Nanobody mutants against a Clostridium anti-sigma factor antagonist

A phenylalanine set among leucines and isoleucines is the landmark of this largely helical site on the anti-sigma factor antagonist from Clostridium. Every structure and outcome below is computed, and none rests on a binding measurement.

Target sequence: MNVNIKDMEDKKYIQLIGNLDGNSSNDVTEQVLDILNENNNIVIDMGKCPYVSSAGLRSLLTIGKTIKLKSGHMNIINLSEDVKEIMEITGFSGIFKGFED

Starting nanobody: EVQVVESGGGLVQPGGSLRLSCAASGFIPPGVTDAIAWYRQAPGNQHERVAIINKGGRSHYPDSVKGRFTISRDNAKNTGYLQMNSLKSEDTAVYYCARLLFDIGGWEMSFYWGQGTQVTVSS

Folding the sequences together gives this model.
Amino acid sequence: MNVNIKDMEDKKYIQLIGNLDGNSSNDVTEQVLDILNENNNIVIDMGKCPYVSSAGLRSLLTIGKTIKLKSGHMNIINLSEDVKEIMEITGFSGIFKGFED
Amino acid sequence: EVQVVESGGGLVQPGGSLRLSCAASGFIPPGVTDAIAWYRQAPGNQHERVAIINKGGRSHYPDSVKGRFTISRDNAKNTGYLQMNSLKSEDTAVYYCARLLFDIGGWEMSFYWGQGTQVTVSS
């Protein structure tokens, strides 16, 4: 799992490359939470993240809770059909907007 | 707490079939989502999700097992099932059942996982 970070005008762009699972999710969470100390307006690009485990979903939830507490904003973009389906099946899609321009 | 117990593993020849069961006990609050998932892990490999199903019966499979594996559930018994057909040697793994309980309003996710059941596909 690789995490690429770019500054965009008023937000941080964060690209996840690889699987979001029990081996990677803690590191991803830690890195994103550190970013939230600088900017609580983020976009998470999951276009190269083909798989999300239950640990991965928990990590996204932890990040989302933190952004909510900081009155920030998070978009998740470029979800694969497989990951999108997992989020629909688990009910996770009801929390996050991940498919808008 | 919710406890999860898998059963139904064993030794089978290539092309054979097995049916795994995932029994849950304990209290599952009303109003949460409740997804049942099956994962497998072969020695030296990471866990791979091979099936998931929600309370309403919507399911998903990766390409590696699509068409061969079928997940189902009996909500009255709090039990899930994985029917595995046309088994191949690469399906040899420990299979784990997981229950994923998500309280959307509370932003809380609980994850419960069994001890695993061995499936071995060998001539």
């Amino acid at each position: 799992m690789n995490v690429n970070i770019k500054d965009m005008e008023d937000k941080k762009y964060i690209q996840l490359i690889g699987n979001l699972d029990g081996n990677s999710s803690n590191d991803v969470t830690e890195q994103v939470l550190d970013i939230l100390n600088e900017n609580n307006n983020i976009v998470i690009d999951m276009g190269k993240c083909p798989y999300v485990s239950s640990a991965g979903l928990r990590s996204l939830l932890t990040i989302g809770k933190t952004i909510k507490l900081k009155s920030g904003h998070m978009n998740i973009i470029n979800l694969s059909e497989d990951v999108k389906e997992i989020m629909e099946i688990t009910g996770f899609s009801g929390i996050f907007k991940g498919f808008e321009d | 707490e919710v406890q999860v117990v898998e059963s139904g593993g064993g030794l089978v020849q290539p092309g054979g079939s097995l049916r795994l069961s995932c029994a849950a006990s304990g209290f599952i609050p009303p109003g949460v989502t409740d997804a049942i998932a099956w994962y497998r892990q072969a020695p030296g490999n990471q866990h791979e999700r091979v099936a998931i199903i929600n309370k309403g019966g919507r399911s998903h499979y990766p390409d590696s097992v699509k068409g061969r594996f079928t997940i189902s559930r009996d909500n009255a018994k709090n039990t899930g099932y994985l029917q595995m057909n046309s088994l191949k040697s690469e399906d040899t793994a420990v299979y784990y059942c997981a229950r994923l309980l998500f309280d959307i309003g509370g932003w809380e996710m609980s994850f419960y996982w069994g001890q695993g059941t061995q499936v071995t596909v060998s001539s």

That landmark is target Phe92, and it faces CDR3, the binder's third variable loop. Each mutant is made from and compared with the parent sequence, meaning the best design so far.

What does F102D+F111Y, in CDR3, do to the starting nanobody?

Prediction: Predicted affinity is far lower. Binder Phe102 lies against target Leu61, Gly91, Phe92 and Ile95, and binder Phe111 against target Ser54. The mutant has no reliably modelled complex. Burying aspartate in a hydrophobic patch is a likely cost, though the tyrosine may contribute.

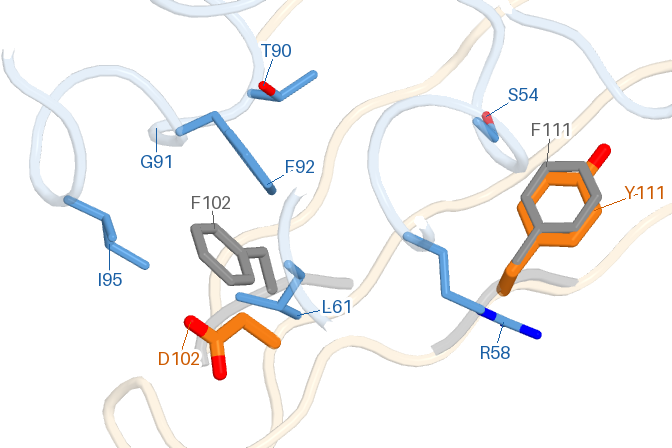
F102D+F111Y is laid onto the parent's pose near target Ser54, Leu61 and Phe92, with old side chains gray, new ones orange and target residues blue. Dashes in these pictures mark polar contacts in a single prediction; some don't hold up in repeat predictions, and the text doesn't count them.

How does I53M+N54R+H60N+M109E compare?

Prediction: It ranks far lower and cannot be placed with confidence. In the parent's CDR2, Ile53 grazes target Ile89, Asn54 rests on it, and His60 hydrogen-bonds to target Asp82. In CDR3, Met109 meets target Leu57 and Phe92. Glutamate plausibly suits those nonpolar neighbors poorly, but no single mutation can be blamed.

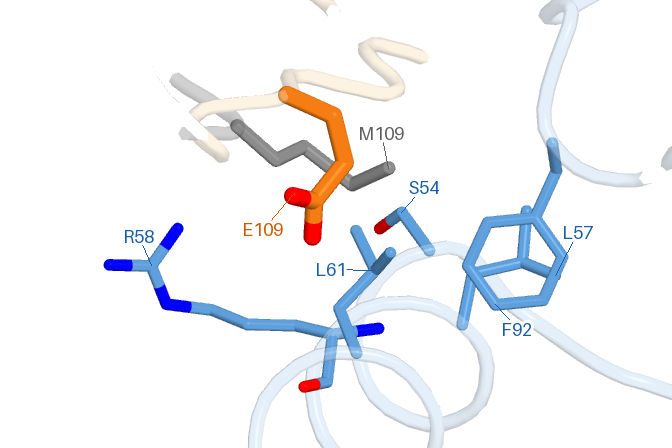
M109E is shown with target Leu57, Arg58 and Phe92.

What follows from S59G+L100Y?

Prediction: This is expected to be a much weaker binder, with no dependable pose. Binder Ser59 only brushes target Glu85 and Ile89, while binder Leu100 touches target Ser54. These modest contacts do not explain so large a loss.

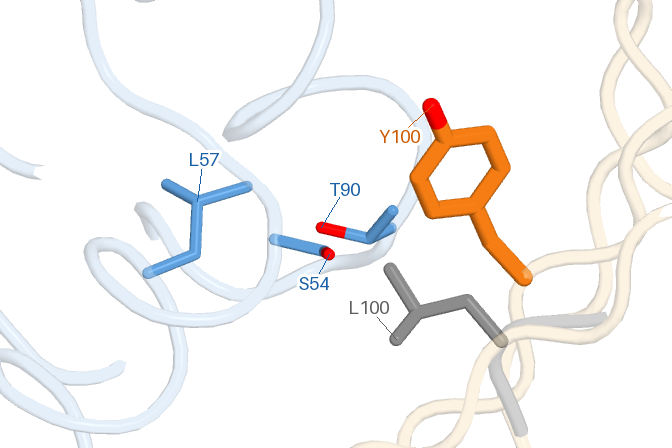
L100Y appears beside target Ser54, Leu57 and Thr90.

Where does R58K+G106Y rank?

Prediction: It ranks about level, so the parent sequence stays. In CDR2, binder Arg58 forms salt bridges with target Glu85 and Glu88. Lysine keeps the bridge to Glu88, which suggests that a positive charge does much of the job. In CDR3, Tyr106 skims target Lys65 just as glycine does.

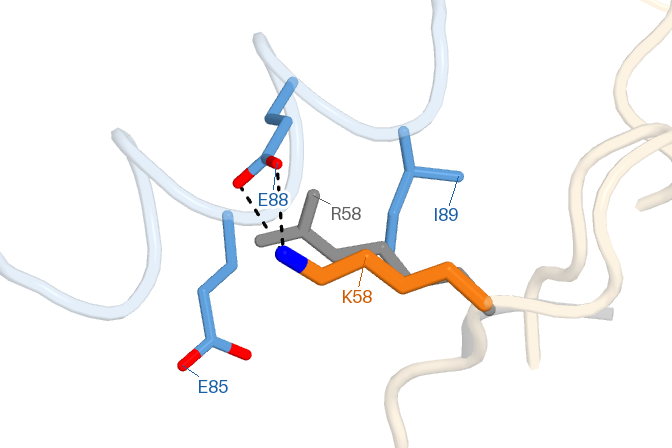
R58K is shown with target Glu85, Glu88 and Ile89.

What is the effect of A35V+M109L?

Prediction: Predicted affinity is higher, and this mutant becomes the parent sequence. In CDR1, Ala35 has no lasting contact, whereas valine reaches target Thr90. Binder Leu109 keeps target Leu57 and trades Phe92 for target Arg58. Binder Ile52 gains target Ile86, although binder Thr33 loses its hydrogen bond to the Thr90 backbone. Snugger packing may explain the gain, with the credit belonging to the pair.

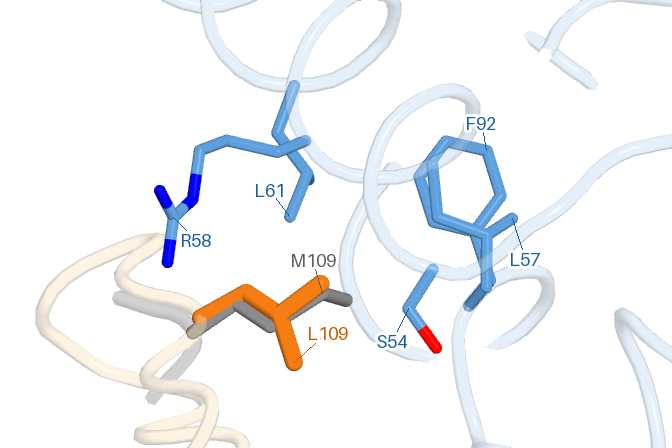
M109L sits near target Leu57, Arg58 and Phe92.

How does I52S, in CDR2, fare?

Prediction: The calculation strongly disfavors it and finds no trustworthy pose. Binder Ile52 covers target Ile86 and Ile89. Serine is presumably too short and polar to replace that hydrophobic contact.

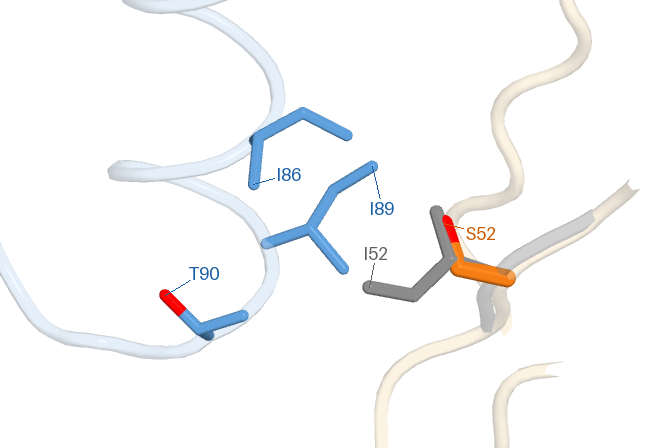
I52S is laid onto the parent's pose beside target Ile86, Ile89 and Thr90.

What happens with L109V?

Prediction: Predicted affinity is essentially unchanged, and leucine is retained. Valine keeps target Arg58 and exchanges Leu57 for Leu61, while nearby binder residues shift their contacts. This position seems to accept more than one aliphatic shape.

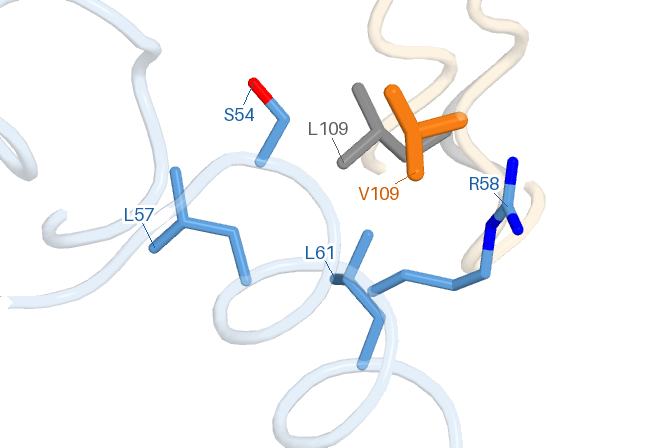
L109V is shown with target Leu57, Arg58 and Leu61.

What does T33N+L109W do?

Prediction: The mutant ranks lower. In CDR1, Asn33 hydrogen-bonds to the backbone of target Thr90, which threonine hardly reaches. Binder Trp109 leaves target Leu57 to lie along Arg58, Leu61 and Lys65, and binder Phe102 loses target Gly91. The indole may be too bulky here, but its effect is not isolated.

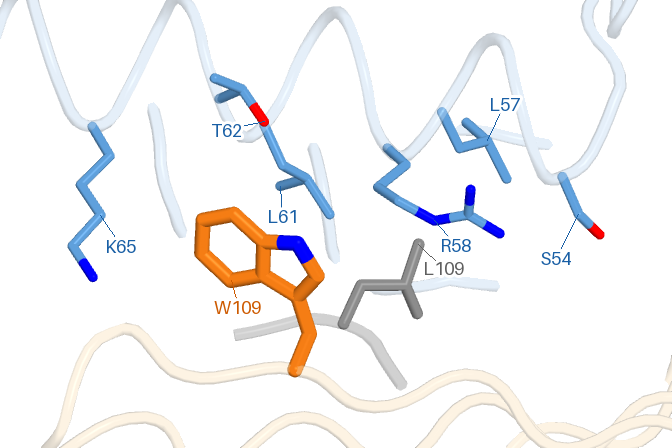
L109W appears with target Leu57, Arg58, Leu61 and Lys65.

How does R58L+L100Y+F102S+L109D compare with the parent sequence?

Prediction: It is expected to be a far weaker binder, and its placement is uncertain. The binder gives up the arginine that pairs with target Glu85 and Glu88, the ring that meets target Phe92, and the leucines beside target Ser54 and Leu57. Lost charge pairing and lost hydrophobic surface could both matter.

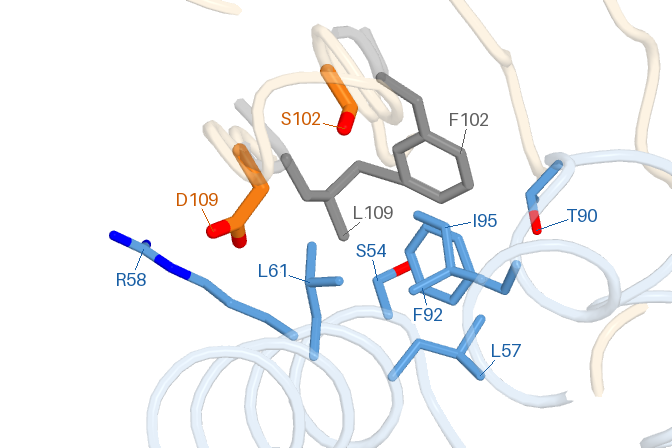
L109D and F102S are shown near target Leu57, Arg58, Phe92 and Ile95.

What is expected of V35Q?

Prediction: Predicted affinity is much lower, with no convincing complex. Binder Val35 sits against target Thr90. Since alanine and valine are both accommodated, glutamine is probably too long or too polar for the space.

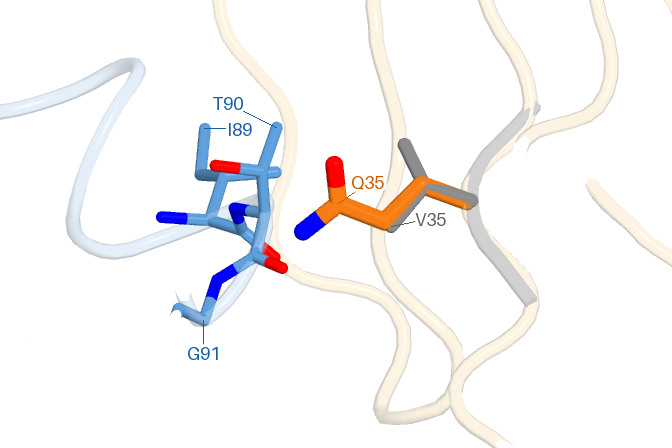
V35Q is laid onto the parent's pose near target Ile89, Thr90 and Gly91.

Where does S59I+L100W+I104Y+F111G stand?

Prediction: It is disfavored by the calculation. Binder positions 59 and 100 keep much the same contacts. In CDR3, Ile104 touches only target Ile95, while tyrosine also covers Leu61 and Thr90 through Phe92, hydrogen-bonding to the target backbone. However, binder Gly111 abandons target Ser54 and Arg58, framework Tyr39 loses its hydrogen bond to Ser54, and binder Phe102 loses target Gly91 and Ile95. These losses may outweigh any benefit at 104.

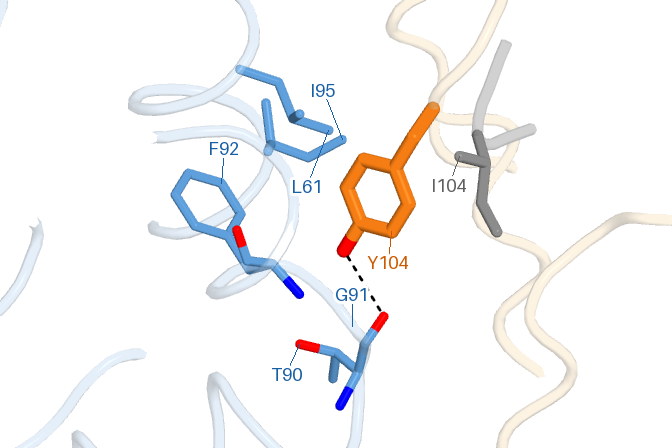
I104Y is shown with target Leu61, Thr90, Phe92 and Ile95.

What does F111E do?

Prediction: Predicted affinity is far higher, and the mutation is carried forward. Binder Phe111 simply leans on target Ser54 and Arg58, whereas glutamate hydrogen-bonds to the serine and forms a salt bridge with the arginine. A polar partner apparently suits this polar patch, even though binder Tyr39 loses its own bond to Ser54.

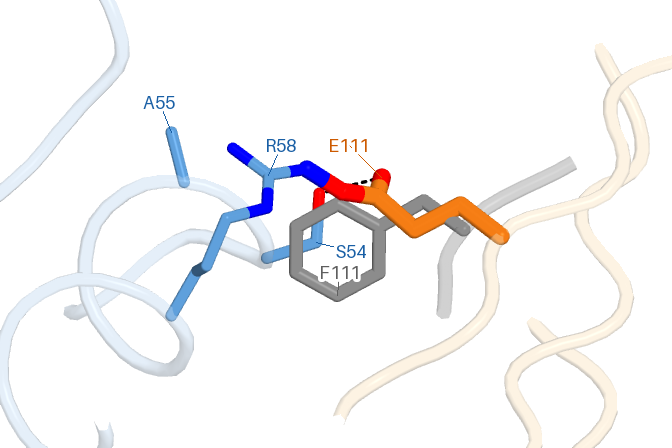
F111E appears beside target Ser54, Ala55 and Arg58.

How does I52Q+L109F fare?

Prediction: It ranks much lower. Binder Gln52 keeps target Ile89 but loses Ile86, and elsewhere in CDR2, Asn54 loses a hydrogen bond to the Ile89 backbone. Binder Phe109 adds target Ser54 and Phe92, plus a backbone hydrogen bond to target Arg58. Given the I52S result, a disturbed CDR2 is a reasonable suspect, though the larger ring may share the blame.

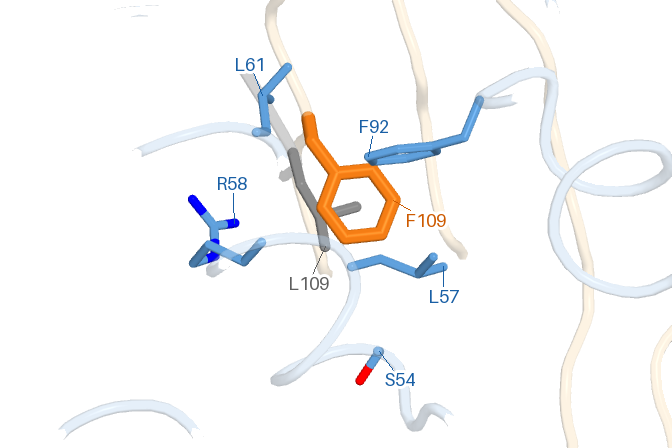
L109F is shown with target Ser54, Arg58 and Phe92.

What follows from F102H?

Prediction: The mutant is expected to be a weaker binder. In this parent, Phe102 contacts target Leu57, Thr90 and Phe92. Histidine keeps Phe92, reaches Ile95 and hydrogen-bonds to the Thr90 backbone, but leaves Leu57, while binder Ile104 loses target Gly91 and Phe92. The new bond seemingly does not repay the lost nonpolar packing.

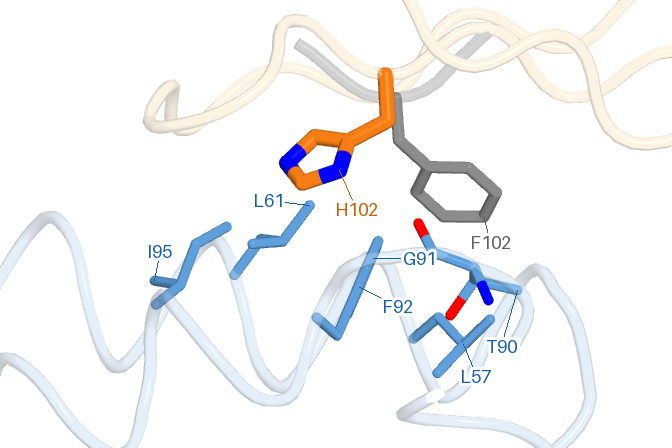
F102H sits among target Leu57, Thr90, Phe92 and Ile95.

What is the effect of T33N+I104F+L109M+E111Q?

Prediction: The calculation favors it, and all four mutations enter the parent sequence. Binder Asn33 replaces packing against target Thr90 with a hydrogen bond to its backbone. Binder Phe104 keeps target Gly91, Phe92 and Ile95 and adds Leu61 and Thr90. Binder Met109 adds target Ser54 and Leu57, and its backbone bonds to target Arg58. Binder Gln111 still hydrogen-bonds to target Ser54 but gives up the salt bridge. Broader packing may offset that loss, although the individual contributions are unresolved.

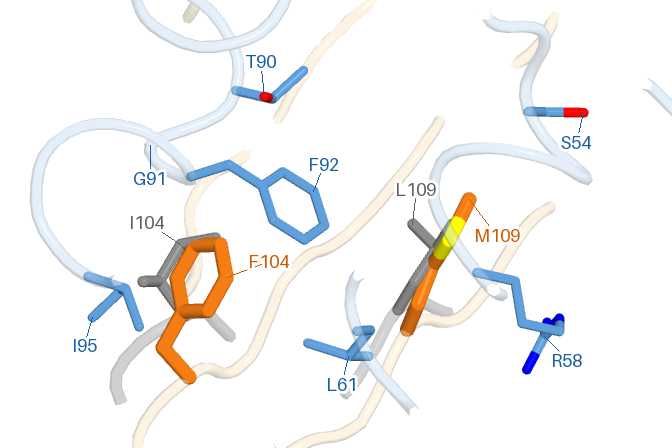
I104F and L109M are shown with target Ser54, Arg58, Leu61 and Phe92.

What happens with N54V?

Prediction: Predicted affinity is far lower. Valine still touches target Ile89, but its side chain cannot donate the hydrogen bond that binder Asn54 makes to that residue's backbone. Binder Ile52 also loses target Ile86 and Ile89, suggesting that the asparagine helps hold CDR2 in position.

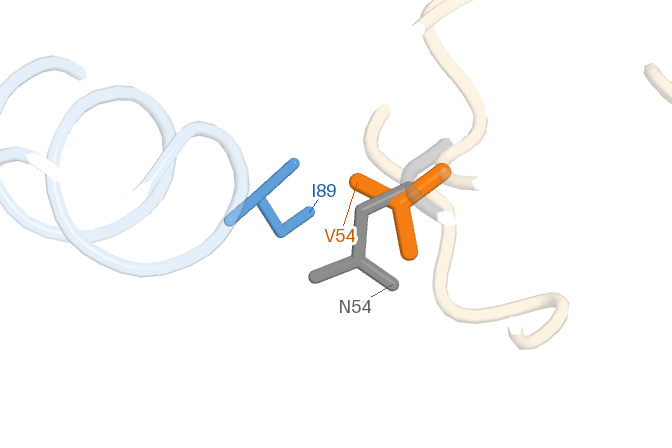
N54V appears next to target Ile89.

Where does R58K+H60L+L100I+Q111E rank?

Prediction: It ranks far lower. Binder Lys58 has none of arginine's salt bridges to target Glu85 and Glu88, and binder Leu60 trades histidine's hydrogen bond to target Asp82 for nonpolar contacts. Binder Ile100 scarcely reaches target Ser54, while binder Glu111 regains the bridge to target Arg58. Because R58K is tolerated in another mutant, H60L or the combination may be what loosens the hold on this acidic stretch.

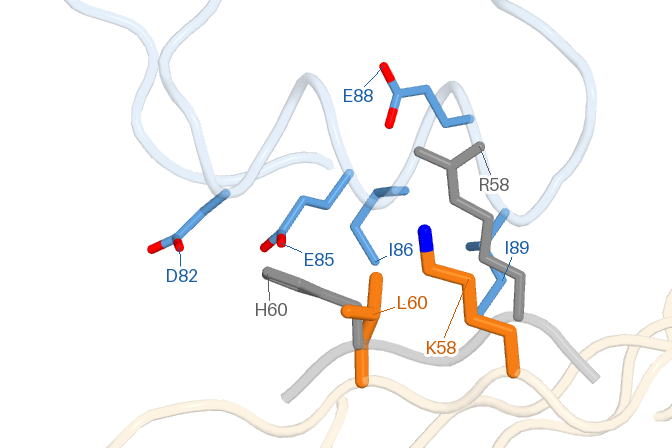
H60L and R58K are shown with target Asp82, Glu85, Glu88 and Ile89.

The best design overall differs from the start by T33N+A35V+I104F+F111Q, with position 109 back at methionine. It ranks far higher than the start, and its interface is modelled with confidence.

Final sequence: EVQVVESGGGLVQPGGSLRLSCAASGFIPPGVNDVIAWYRQAPGNQHERVAIINKGGRSHYPDSVKGRFTISRDNAKNTGYLQMNSLKSEDTAVYYCARLLFDFGGWEMSQYWGQGTQVTVSS

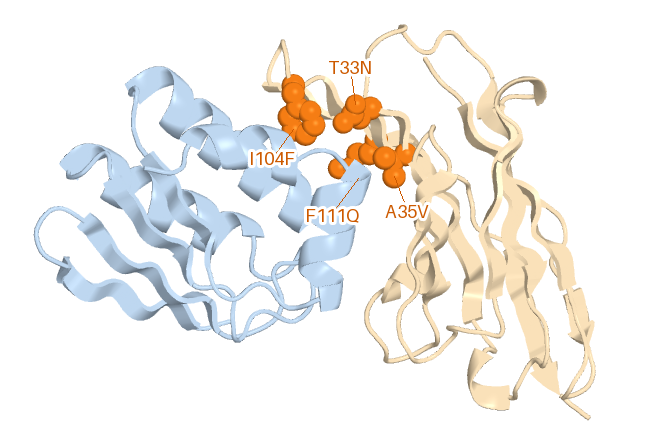
The whole final complex shows the target in pale blue and the binder in pale orange, with side chains that differ from the start as orange spheres.

Against this target, the predictions favor a CDR3 that covers the hydrophobic surface of Leu57, Leu61, Phe92 and Ile95, here with binder Phe102, Phe104 and Trp107, the last never varied. Binder position 109 accepts methionine, leucine or valine, while mutants with an acid or a large ring there rank lower, always alongside other mutations. Position 111 does best with glutamate or glutamine, which can hydrogen-bond to target Ser54.

In CDR2, the calculation favors hydrophobic Ile52 against target Ile86 and Ile89, Asn54 bonded to the target backbone, and Arg58 and His60 facing target Asp82, Glu85 and Glu88. In CDR1, the best design sets Asn33 and a compact Val35 near target Thr90. The clearest things to avoid, by prediction, are polar replacements at binder positions 52 and 102, a long polar side chain at 35, and removal of the hydrogen-bond donor at 54.